Designing a minibinder for a Streptomyces anti-sigma factor antagonist

The target, an anti-sigma factor antagonist from Streptomyces or one domain of it: MGTELHIDVLAGIRPVLVRMRGELDLHTCPEVIAALAPLAALPLEVDLGPLSFLDSSGIGTLLALRADAVRAGGGLRVVACSPLVARTLDVAGCRQVLTGP

The starting binder, 89 residues long: SELSFDETLDLIEEMLDNSSKRIKKSDFLSEEKKEKLLKQIKDIKEKVKEAKEEGDEEKLKKVKKLFFEFVFNIFNVIQEQKEERRRRQ

The site combines helical surfaces and neighboring loops. The binder's first helix meets target Arg87, Thr88 and Val91 and reaches the acidic loop residues Glu23 and Asp25. Its third helix lies along the target helix that runs from Ser56 to Ala64. Every structure and binding effect described here is a computed prediction, not a measurement. Each variant is made from the running best and compared with it, beginning with the starting binder.

Variant 1. Any binding penalty from Leu11 to Tyr together with Ser19 to Pro? Prediction: Yes, a penalty. In the binder's first helix, Leu11 rests against target Arg87 and Val91, and Ser19 hydrogen bonds to target Ser56. The variant cannot be placed reliably on the target. Proline removes the hydroxyl and tends to disrupt helices, while tyrosine needs more room, so either could be responsible. Neither is kept.

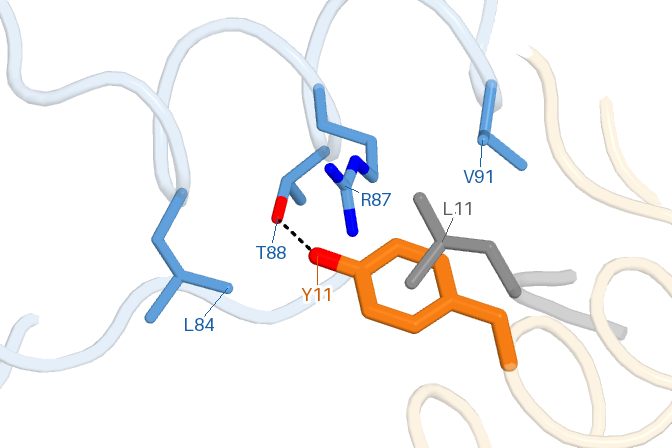
Leu11 to Tyr near target Leu84, Arg87, Thr88 and Val91, with the old side chain gray, the new one orange and target residues blue. The close-ups each come from a single predicted structure, whose polar contacts are dashed; the text counts only contacts that most of the models share.

Variant 2. If I introduce Val71 to Asp and Phe75 to Leu, does binding go down? Prediction: Yes, it drops sharply. On the third helix, Val71 contacts target Ser56 and Ile59, while Phe75 covers target Gly60, Thr61 and Ala64. No dependable bound arrangement emerges for the variant. Burying a charge beside Ile59 is probably costly, and leucine offers less surface than a ring, but the effects cannot be separated. Both changes are dropped.

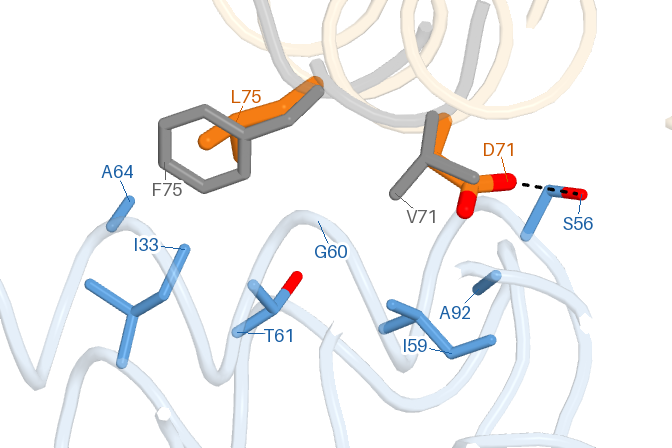
Val71 to Asp and Phe75 to Leu, with target Ser56, Ile59, Gly60, Thr61 and Ala64.

Variant 3. Would Lys82 to Met hurt the binder's grip on the target? Prediction: No, it would improve it greatly. Lys82, farther along the third helix, has no lasting contact with the target, whereas methionine settles against target Pro30 and Ile33. A flexible, uncharged side chain seems to suit this nonpolar patch, extending the interface. This variant becomes the running best.

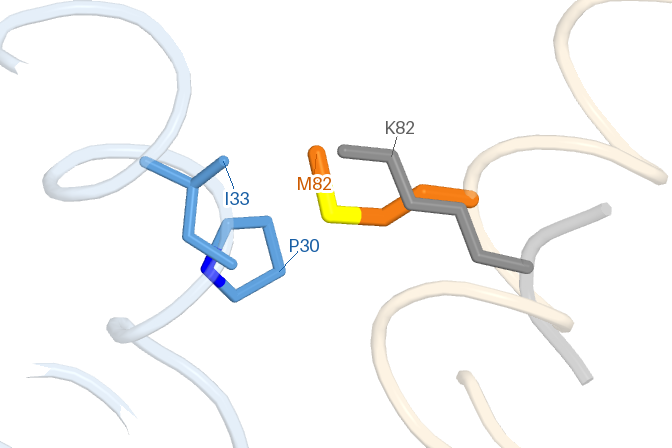
Lys82 to Met beside target Pro30 and Ile33.

Variant 4. Any binding penalty from Phe28 to Tyr? Prediction: None, and no bonus either. Both rings lie against target Pro30 from a binder loop, and the added hydroxyl finds no hydrogen bond partner on the target. Elsewhere, binder Met15 loses touch with target Asp55. The shared ring probably does the useful work, and Phe28 stays.

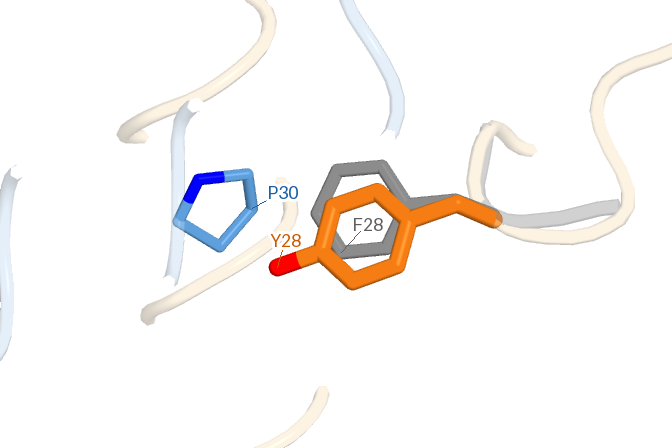
Phe28 to Tyr beside target Pro30.

Variant 5. If I introduce Leu11 to Tyr and Met15 to Gln, does binding go down? Prediction: Yes, by a lot. Tyr11 keeps target Val91, loses Arg87 and hydrogen bonds to the backbone of Thr88. Gln15 trades methionine's packing against target Asp55, Thr88 and Val91 for hydrogen bonds to Ser56 and its backbone. Binder Leu3 gains target Val91, while binder Asn18 loses Phe53. Polar groups must shed water to pair up, so the new bonds may not repay the lost packing. The pair is discarded.

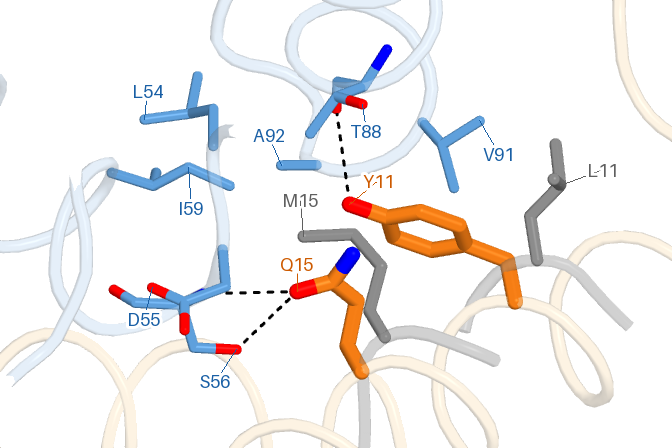
Met15 to Gln and Leu11 to Tyr, with target Asp55, Ser56, Thr88 and Val91.

Variant 6. Would Leu11 to Ile with Arg22 to Tyr hurt the binder's grip? Prediction: Yes, it would weaken binding greatly. Ile11 retains target Val91 but not Arg87. Arg22, also in the first helix, forms salt bridges with target Glu23 and Asp25. Tyrosine lies against target Asp25, Leu26 and Phe53 but has no positive charge to offer. The lost charge pairing is a likely cause, although the isoleucine may contribute. Neither change is kept.

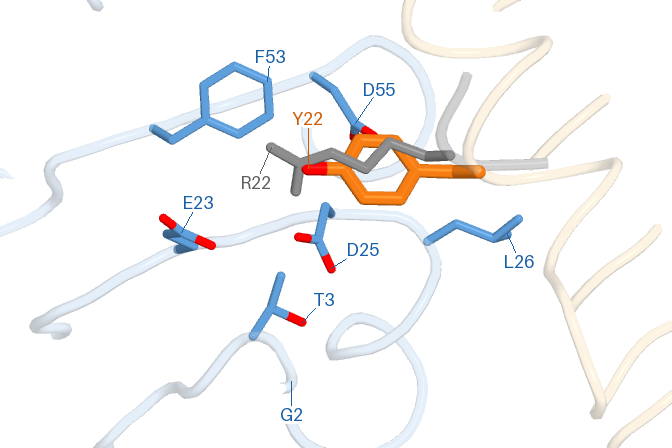
Arg22 to Tyr near target Glu23, Asp25, Leu26 and Phe53.

Variant 7. Any binding penalty from Val71 to Phe? Prediction: None; it's a bonus. The ring keeps valine's contacts with target Ser56 and Ile59 and also reaches Leu63 and Ala92. It appears to fill nonpolar space that valine leaves open, outweighing the contacts lost between binder Met15 and target Asp55 and between binder Asn18 and target Phe53. Phe71 joins Met82 in the running best.

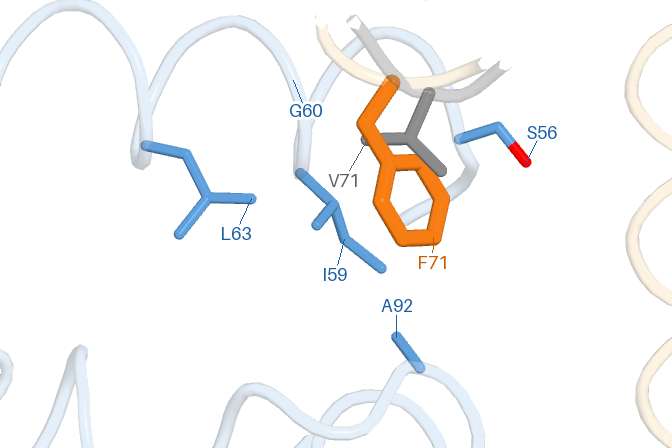
Val71 to Phe among target Ser56, Ile59, Leu63 and Ala92.

Variant 8. If I introduce Phe75 to Tyr, does binding go down? Prediction: No, it holds steady. Either ring covers target Ile33, Gly60, Thr61 and Ala64. The small glycine and alanine presumably let a flat ring lie close to the target helix, and the hydroxyl adds no new contact. Phe75 stays.

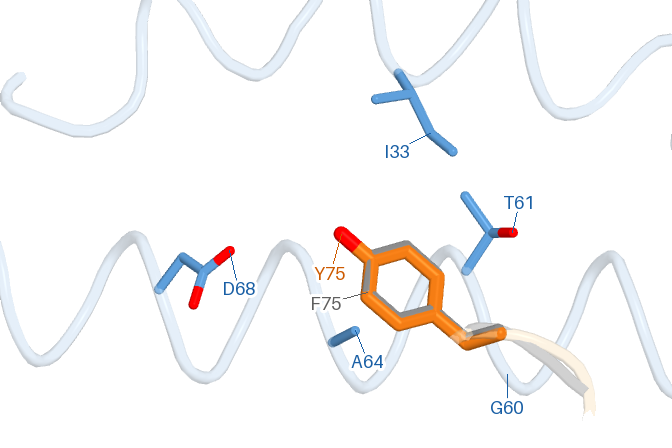
Phe75 to Tyr over target Ile33, Gly60, Thr61 and Ala64.

Variant 9. Would Ile23 to Val hurt the binder's grip? Prediction: No, binding should hold steady. Ile23, in the binder's first helix, leans on target Leu26, which the shorter valine only grazes. That contact seems to matter little, but trimming it gains nothing, so Ile23 remains.

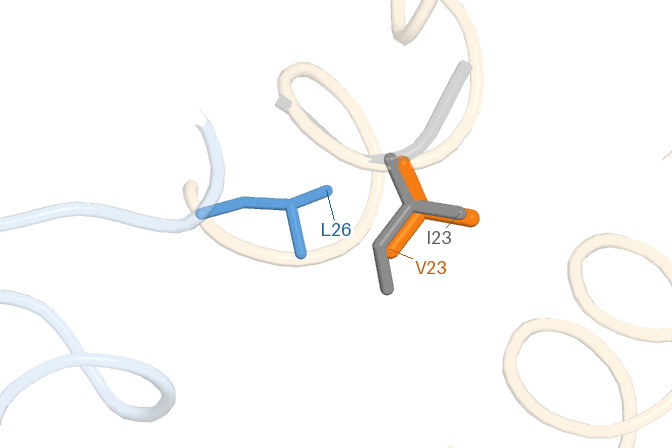
Ile23 to Val beside target Leu26.

Variant 10. Any binding penalty from Thr8 to Gln? Prediction: None, and no bonus either. Thr8, early in the first helix, hardly reaches target Val91, while the longer glutamine rests against it. Binder Ile12 and Asn18 gain contact with target Val91 and Phe53, respectively, but binder Met15 loses Val91 and binder Phe68 loses Leu63. The gains and losses may cancel, and the change is not kept.

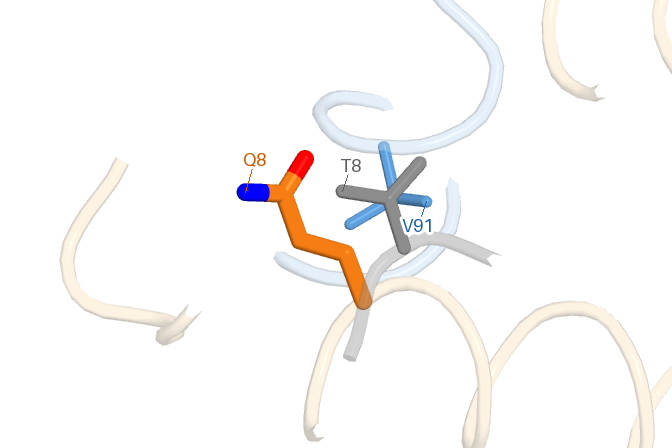
Thr8 to Gln beside target Val91.

Variant 11. If I introduce Ser26 to His and Ile74 to Asn, does binding go down? Prediction: Yes, it drops steeply. Ser26, in a binder loop, just brushes target Leu26, and Ile74 in the third helix sits against target Ser57. The variant's position on the target is uncertain. Asparagine removes nonpolar surface and favors helices less, while histidine might crowd the loop. Neither explanation is tested alone, and both changes are dropped.

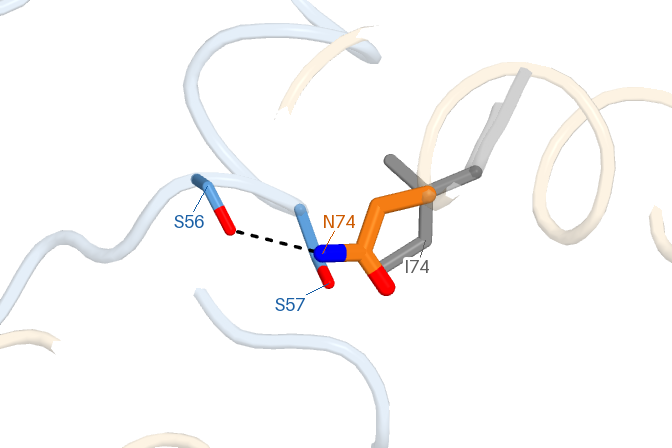
Ile74 to Asn near target Ser56 and Ser57.

Variant 12. Would Phe70 to Ile hurt the binder's grip? Prediction: Yes, it would weaken binding. Phe70 reaches target Ser56 from the third helix, but isoleucine keeps no regular contact with the target. Binder Ser19 gains a hydrogen bond to the Ser56 backbone, binder Ile74 picks up Ser56, and binder Phe67 picks up Val91, apparently without making up the loss. The ring's reach seems to matter beyond its being nonpolar, so Phe70 stays.

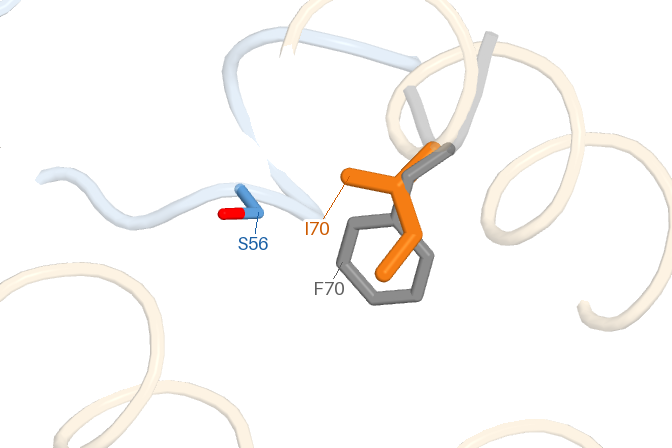
Phe70 to Ile beside target Ser56.

Variant 13. Any binding penalty from Leu3 to Phe? Prediction: None, and no bonus either. Leu3, in the binder's opening loop, only skims target Arg87 and Val91, whereas phenylalanine lies against Asp90 and Val91. Extra contact from a possibly mobile chain end may be worth little. Leu3 remains.

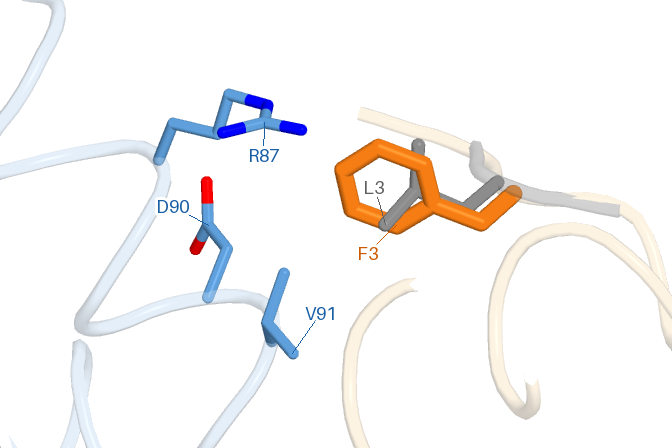
Leu3 to Phe near target Arg87, Asp90 and Val91.

Variant 14. If I introduce Phe71 to Trp and Phe75 to Met, does binding go down? Prediction: Yes, it falls a long way. Trp71 keeps target Ser56, Ile59, Leu63 and Ala92, adds Cys94 and hydrogen bonds to Ser56. Met75 holds target Gly60 and Ala64 but gives up Ile33 and Thr61, and binder Phe67 loses target Ala92. Removing the ring at 75 may be costly, or tryptophan may be too bulky despite its added contacts. Both phenylalanines stay.

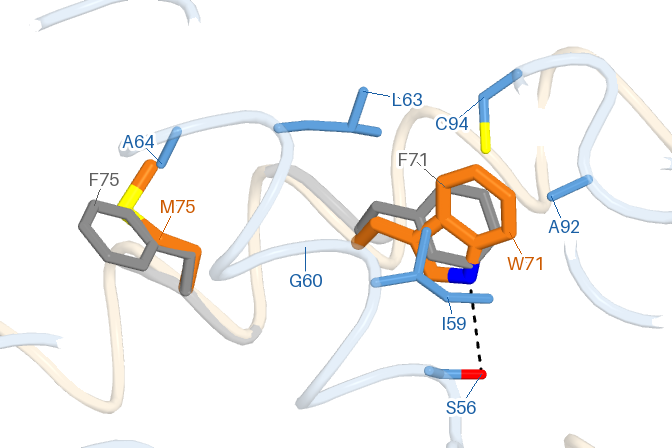
Phe71 to Trp and Phe75 to Met, with target Ser56, Ile59, Gly60, Leu63, Ala64, Ala92 and Cys94.

Variant 15. Would Ile78 to Glu hurt the binder's grip? Prediction: Yes, it would weaken binding severely. Ile78, on the third helix, nestles against target Leu26 and Cys29. With glutamate, no trustworthy complex is obtained. The likely reason is that this nonpolar surface cannot compensate a buried negative charge. Ile78 stays.

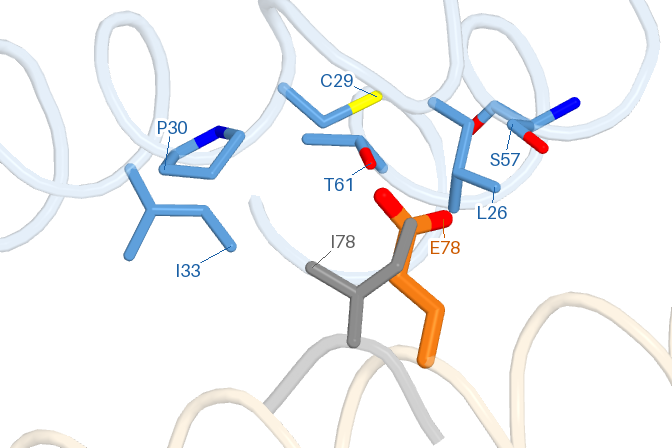
Ile78 to Glu near target Leu26, Cys29, Pro30 and Ile33.

Variant 16. Any binding penalty from Thr8 to Leu with Phe67 to Leu? Prediction: None; it's a bonus. Leu8 turns a glancing contact with target Val91 into nonpolar packing. In the third helix, Phe67 rests on target Ala92, while Leu67 only grazes Val91 and Ala92. Binder Met15 shifts from target Thr88 and Val91 to Ala92, and binder Phe68 gains target Gly93 and Cys94. Leucine may suit Val91 better than glutamine does, and a smaller residue at 67 may let its neighbors settle, but neither change is tested alone. Both enter the running best.

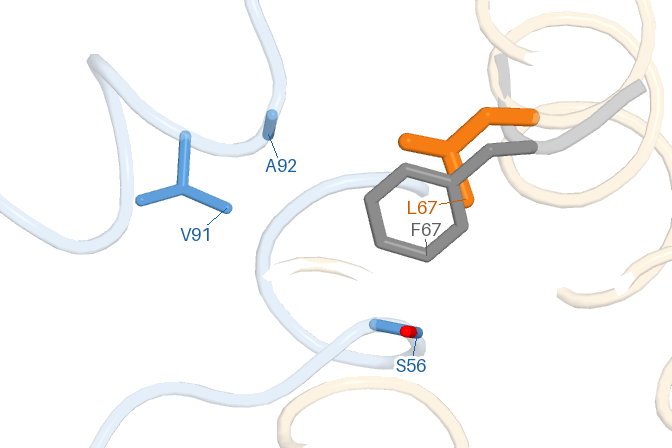
Phe67 to Leu near target Ser56, Val91 and Ala92.

The best design overall carries Thr8 to Leu, Phe67 to Leu, Val71 to Phe and Lys82 to Met. It is predicted to bind far better than the starting binder, and its interface is modelled with confidence.

Its sequence: SELSFDELLDLIEEMLDNSSKRIKKSDFLSEEKKEKLLKQIKDIKEKVKEAKEEGDEEKLKKVKKLLFEFFFNIFNVIQEQMEERRRRQ

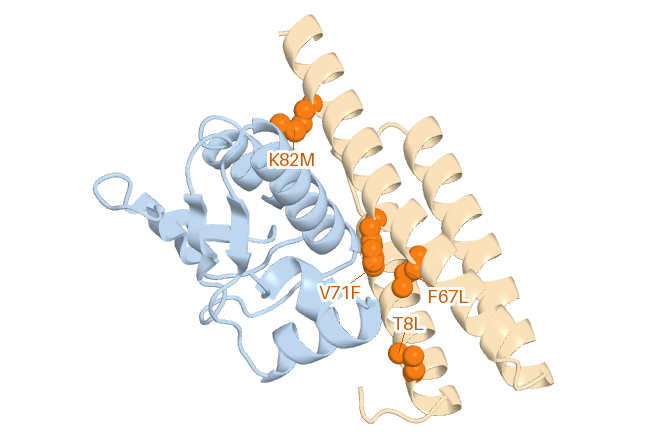
The whole final complex, with the target pale blue, the binder pale orange and side chains that differ from the start as orange spheres.

What does this target want from a binder? The predictions favor a nonpolar face along the third helix. Phe71 fills the space by target Ile59, Leu63 and Ala92, Ile78 covers Leu26 and Cys29, and Met82 reaches Pro30 and Ile33. They also favor a ring at 70 against target Ser56, and either phenylalanine or tyrosine at 75 by Thr61 and Ala64. Binder Phe68, Phe72 and Ile74 complete this face, though none is varied alone.

On the first helix, the favored design sets Leu8, Leu11 and Met15 against target Val91 and Ala92, with the smaller Leu67 nearby on the third. Ser19 hydrogen bonds to target Ser56, and Arg22 pairs with Glu23 and Asp25. The evidence for these choices comes from paired changes.

The predictions argue against a negative charge at 78 or isoleucine at 70. Less certainly, they discourage aspartate or tryptophan at 71, losing the ring at 75, polar replacements at 11, 15 or 74, proline at 19, and removing the charge at 22. Added contacts or hydrogen bonds alone do not ensure better predicted binding; the clearest gains come from fitting nonpolar side chains to nonpolar target surface.